Q: The target is the UPF0102 protein A2243_00370 from an unclassified Candidatus Omnitrophota bacterium, or possibly one domain of it: MTFQRKKLGKEGEEAAVKFLVSNGYKIIKKNFRNYLGEIDIIAEDKDTICFVEVKTRSSDQYDSPFEAVSPKKQVKITRVAVSYLQSIDKMEAKARFDVIGIDYEKEGKERISIVKDAFEAQY

The starting design is a 93-residue minibinder: MKIPRKYLYVIIVANQLSFAAFYVAKKIISKIKNKKARKKLIKKIREKLDELFENVIEKLKNGEDAKELIKEFIKEVKEFIKEIKKEVKKEEN

How does it sit on the target?

A: All structures and binding outcomes here are computed rather than measured. The binder's first two helices lie across the target's Y35–L36 loop, the helix bearing K76, R79 and V82, and the terminal Y123. In the binder's opening loop, M1 makes a backbone hydrogen bond with target A95 and rests against F97 and A121.

Q: Binder F53, in helix 2, lies against target R79. Is the F53T variant predicted to bind worse than the starting design?

A: Yes, worse. Threonine still touches R79 and even hydrogen-bonds to it, but that probably cannot make up for losing a broad ring against the arginine.

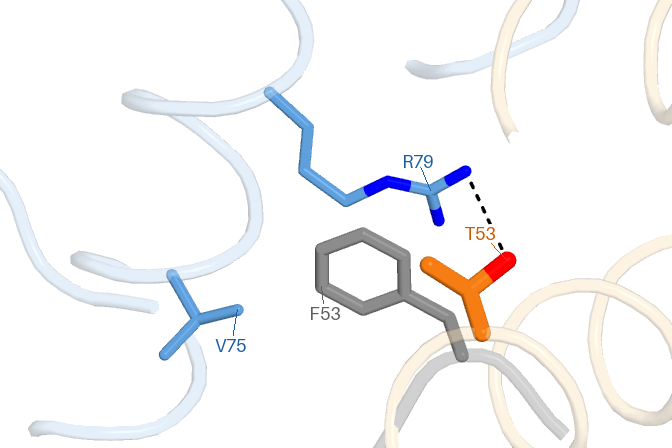
F53T near target V75 and R79, with the old side chain gray, the new one orange and target residues blue. Throughout, dashed lines are the polar contacts of just the one model drawn; the text counts only contacts that most of the models share.

Q: Binder D50, also in helix 2, forms salt bridges with target K76 and R79. Tell me whether the D50L variant gains or loses predicted affinity.

A: It loses a great deal. Leucine only grazes target L36 and R79. The likely cost is leaving this positive patch without its negative partner.

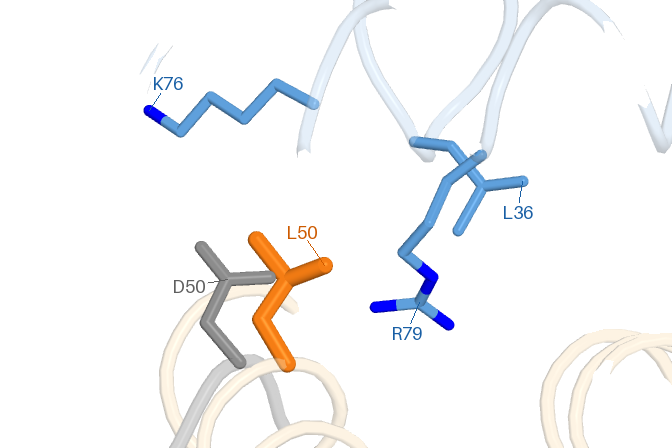
D50L with target L36, K76 and R79.

Q: In the binder's opening loop, I3 contacts target A121 and Y123. Tell me whether I3V leaves modelled binding better or worse.

A: Worse, so the starting design remains the current lead. Valine keeps Y123 but no longer reaches A121, suggesting that isoleucine's extra carbon fills useful space.

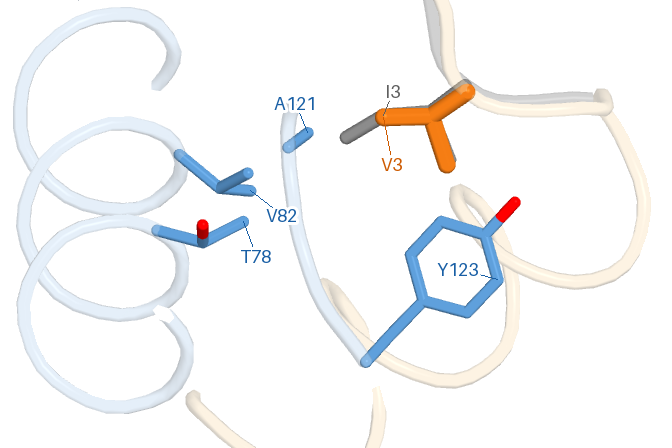
I3V with target T78, V82, A121 and Y123.

Q: Binder F19, in helix 1, rests on target Y35. Is the F19L variant expected to hold on more tightly?

A: Seemingly yes, and it becomes the current lead. Leucine touches target N34 and L36 as well as Y35. Its branched side chain may fit the curve of this loop better than a flat ring.

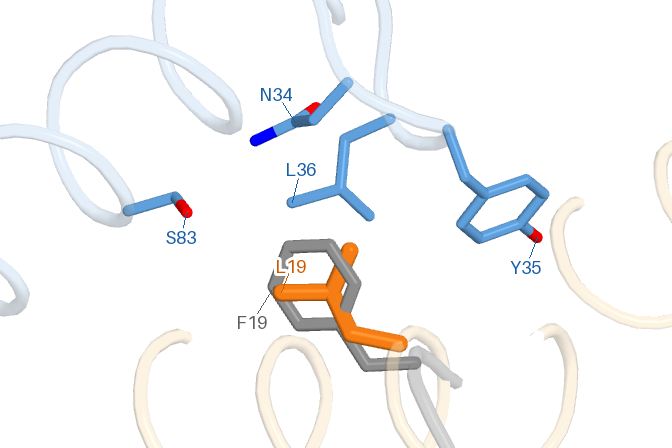
F19L with target N34, Y35, L36 and S83.

Q: In binder helix 2, E54 has no lasting target contact, while I57 touches target Y123. Is the E54D/I57M variant predicted to bind worse than the current lead?

A: No, it's better, and both replacements are carried forward alongside F19L. D54 still has no steady partner, and M57 still meets Y123. Flexible methionine might settle more comfortably against the ring, but the contacts don't explain the gain, and neither replacement can be credited alone.

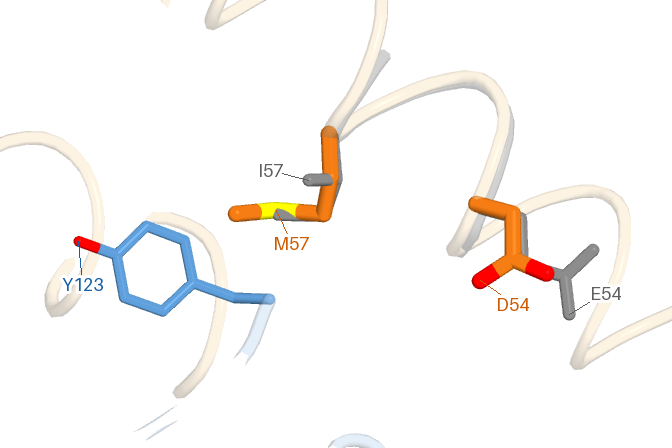
I57M and E54D with target Y123.

Q: Binder I3 touches target A121 and Y123, and binder F53 covers target R79. Does the I3V/F53L variant gain or lose computed affinity?

A: It loses heavily. V3 again misses A121. L53 still touches R79, and binder D54 gains a salt bridge to it, but binder N15 and S18 lose their hydrogen bonds to that side chain. I3V was unfavorable alone on the starting design, and removing the ring probably adds to the damage.

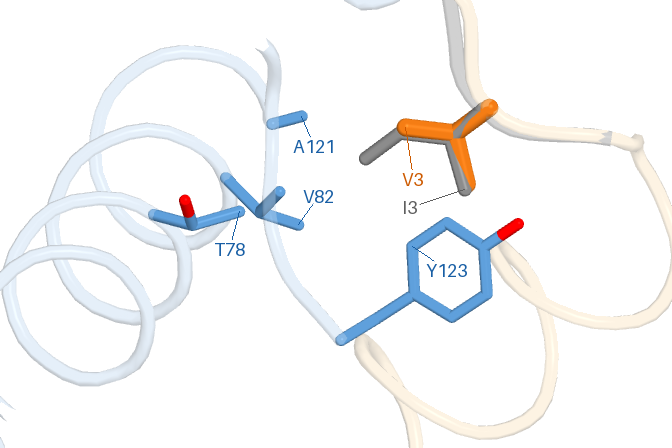
I3V with target T78, V82, A121 and Y123.

Q: In binder helix 1, I11 sits against target V82 and Y123, while I12 only brushes V82, Q86 and M91. Does I11L/I12A leave predicted binding better or worse?

A: Worse. Both positions keep their partners. Elsewhere, binder Q16 and L49 pick up contacts, while binder K26 no longer rests on target Y35. These shifts offer no clear explanation, and either replacement could be responsible.

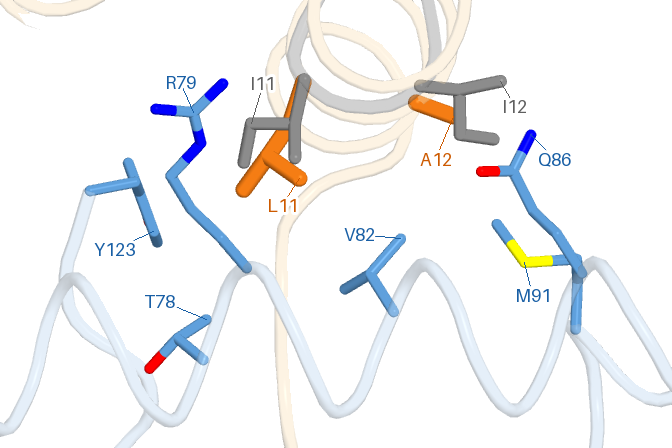
I11L and I12A with target T78, R79, V82, Q86, M91 and Y123.

Q: Binder N15, in helix 1, touches target L36 and hydrogen-bonds to the backbone and side chain of R79. Binder I12 lightly touches V82, Q86 and M91. Does the I12A/N15I variant hold on more tightly in the model?

A: Seemingly not; its grip loosens. A12 makes a backbone hydrogen bond to target Q86, and I15 lies against L36, R79, V82 and S83. However, isoleucine cannot reproduce the amide's hydrogen bonds, and binder S18 loses its bond to R79 too. That polar loss is a plausible cause, though I12A may contribute.

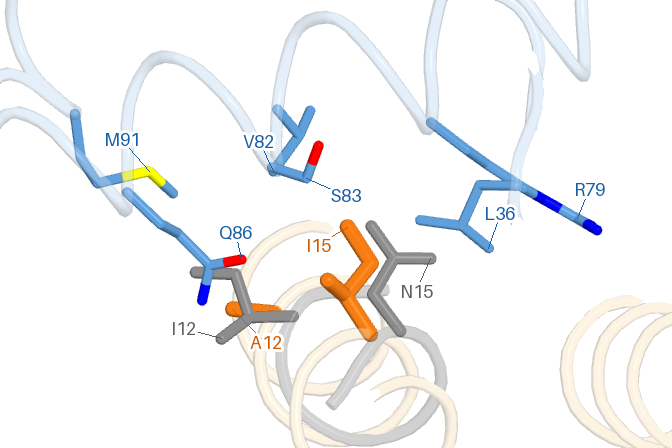
N15I and I12A with target L36, R79, V82, S83, Q86 and M91.

Q: Binder I11 contacts target V82 and Y123, and the binder's own N34, in a loop, has no steady target contact. Is the I11L/N34S variant expected to bind worse than the current lead?

A: Yes, worse. L11 keeps V82 but loses Y123, and S34 finds no partner. Both variants containing I11L fall behind, hinting that isoleucine's shape suits this spot, although each carries another replacement.

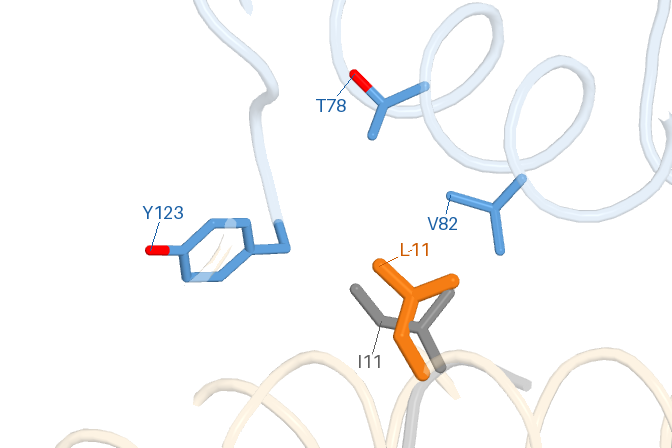
I11L with target T78, V82 and Y123.

Q: In binder helix 1, Y7 leans on target Y123, while K26 touches and hydrogen-bonds to target Y35. Tell me whether the Y7F/K26H variant gains or loses modelled affinity.

A: Neither; it is about unchanged, and the current lead stays. F7 preserves the contact with Y123, while H26 hardly reaches Y35. Unless the replacements offset each other, neither the hydroxyl of Y7 nor the hydrogen bond from K26 seems to add much.

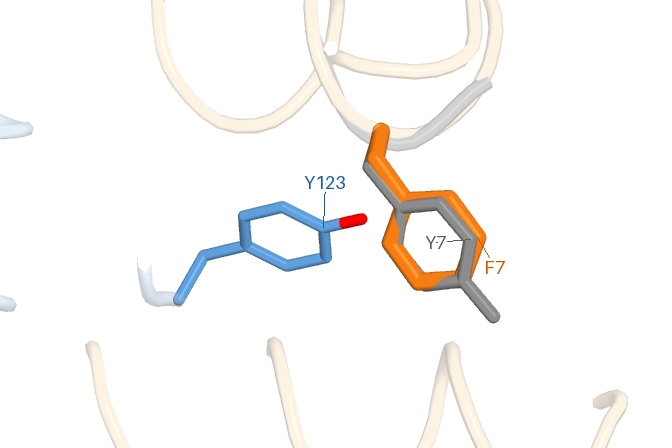
Y7F with target Y123.

Q: P4, in the binder's opening loop, only skims target Y123 in the current lead. Tell me whether P4G leaves predicted binding better or worse.

A: Neither; it looks about equal, and proline stays. Glycine also skims Y123, while binder M1 loses contact with target A121. Proline's rigidity appears to matter little at this edge of the interface.

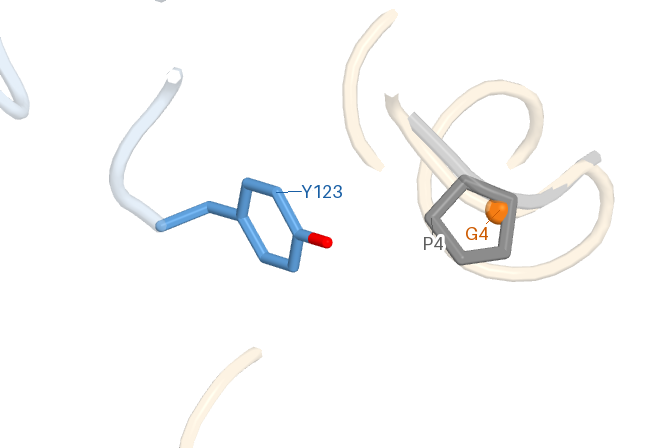
P4G with target Y123.

Q: In binder helix 2, R46 hydrogen-bonds to the backbone of target Y35, and F53 lies along target R79. Is the R46F/F53E variant predicted to hold on more tightly?

A: Seemingly not; its grip weakens. F46 trades the hydrogen bond for nonpolar contact with Y35. Binder E53 and D54 both form salt bridges with R79, but binder N15 and S18 lose their bonds to its side chain. The new charge pairing may displace existing interactions, though the effects of the two replacements can't be separated.

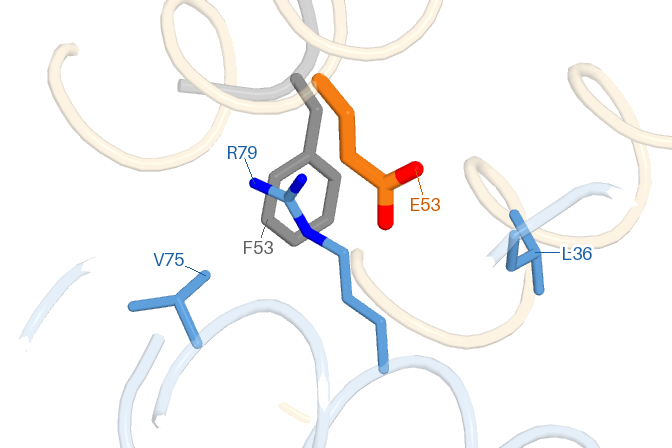
F53E with target L36, V75 and R79.

Q: Binder K78, in helix 3, makes no steady contact with the target. Is the K78D variant worse in computed binding than the current lead?

A: No, they're comparable, and the replacement isn't kept. Aspartate has no lasting contact either, so the charge reversal is probably too far from the interface to matter.

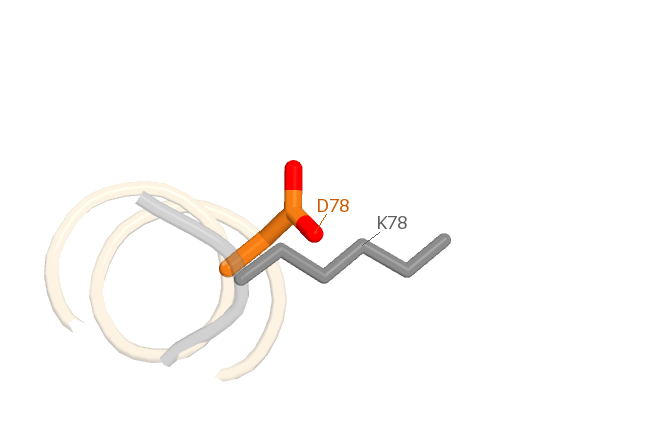
K78D, with no target residue close enough to be drawn.

Q: Binder N15 touches target L36 and hydrogen-bonds to R79. Does the N15Y variant gain or lose predicted affinity?

A: It loses a lot. Tyrosine contacts target L36 and S83 but makes no hydrogen bond to R79. Binder S18 also loses its bond to R79, and binder L19 comes away from target N34 and L36. Together with the N15I-containing variant, this suggests the site needs a compact hydrogen-bonding side chain, and that a large ring also disturbs its neighbors.

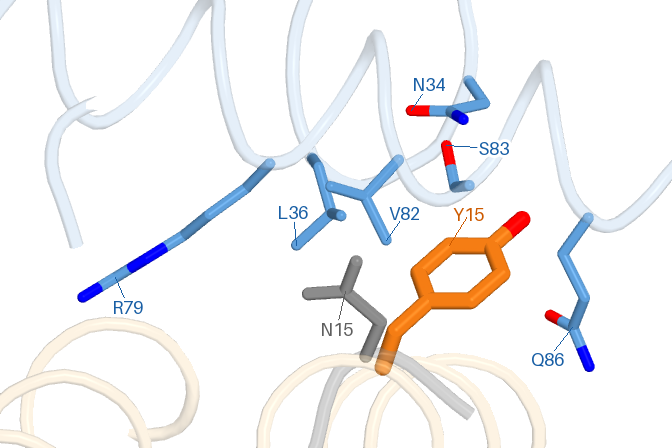
N15Y with target N34, L36, R79, V82, S83 and Q86.

Q: In the current lead, binder D50 still pairs with target K76 and R79. Does D50L on this background leave modelled binding better or worse?

A: Worse, though less severely than on the starting design. Leucine now nestles against target Y35 and L36, but the salt bridges are gone, as are the bonds from binder N15 and S18 to the R79 side chain. The new nonpolar contact may soften the loss, but the negative charge appears important on both backgrounds.

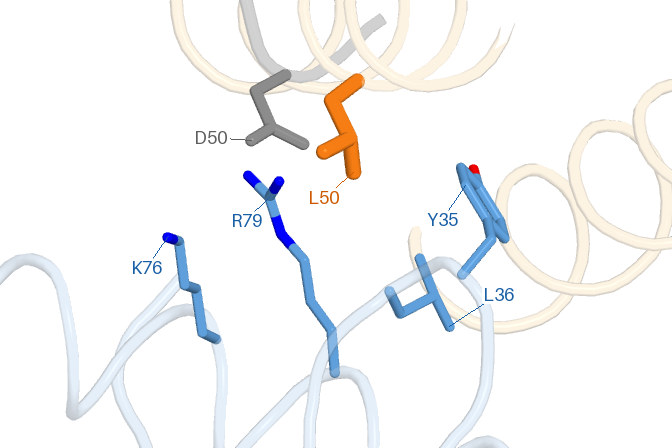
D50L with target Y35, L36, K76 and R79.

Q: Binder F53 rests against target R79. Is the F53R variant expected to hold on more tightly?

A: Seemingly not; its grip loosens sharply. R53 touches target L36 but puts a positive charge close to R79. Binder D54 gains a salt bridge to R79, while binder N15 and S18 lose their bonds to its side chain. Repulsion probably compounds the loss of the ring, which every replacement tried here removes.

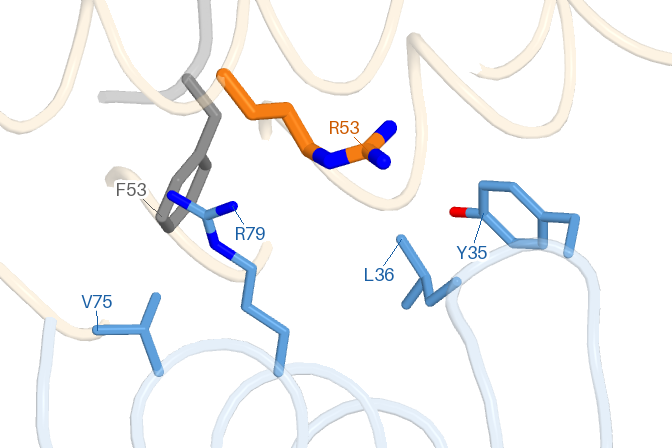
F53R with target Y35, L36, V75 and R79.

Q: Binder Y7 lies against target Y123. Is the Y7L variant predicted to bind worse than the current lead?

A: Yes, worse. Leucine still reaches Y123, so the contacts alone don't account for it. Since the variant containing Y7F held level, an aromatic ring probably makes the better partner for this tyrosine.

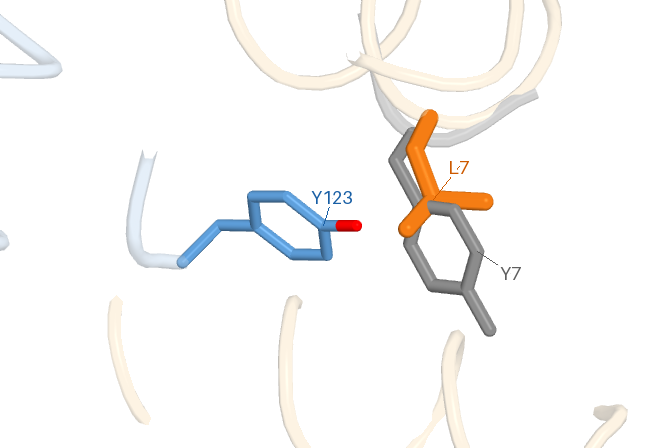
Y7L with target Y123.

Q: Which design is best overall?

A: The F19L/E54D/I57M variant, which is predicted to bind better than the starting design and has a confidently modelled interface. Its sequence is: MKIPRKYLYVIIVANQLSLAAFYVAKKIISKIKNKKARKKLIKKIREKLDELFDNVMEKLKNGEDAKELIKEFIKEVKEFIKEIKKEVKKEEN

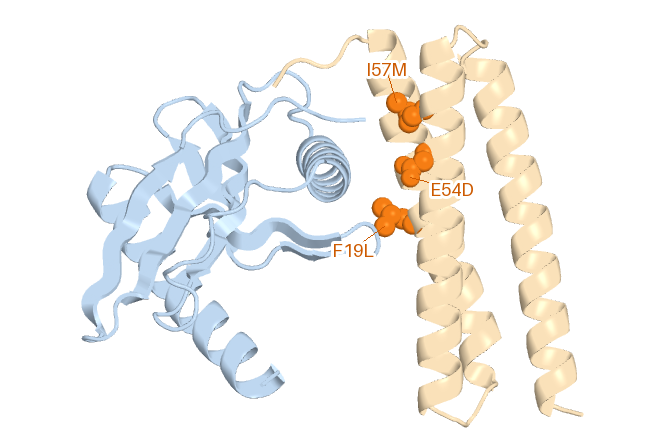
The whole final complex, with the target pale blue, the binder pale orange and side chains that differ from the start shown as orange spheres.

Q: What does this target want from a binder?

A: Around target R79, the predictions favor a combination of binder side chains: an acid at 50 that also reaches target K76, a small amide at 15, and a phenyl ring at 53. S18 adds a hydrogen bond, though it is never varied.

Along the target's N34–L36 loop, they favor leucine over phenylalanine at binder position 19. Around target V82, A121 and Y123, they favor nonpolar binder residues of the appropriate shape: isoleucine at 3, an aromatic ring at 7 and, less certainly, isoleucine at 11. Methionine at 57 is supported only in combination with aspartate at 54. Binder positions 4 and 78, and probably 26, look more tolerant.

The predictions argue against removing the charge at binder position 50, putting a bulky or greasy residue at 15, shortening the side chain at 3, or giving up the ring at 53, particularly for a positive charge beside target R79.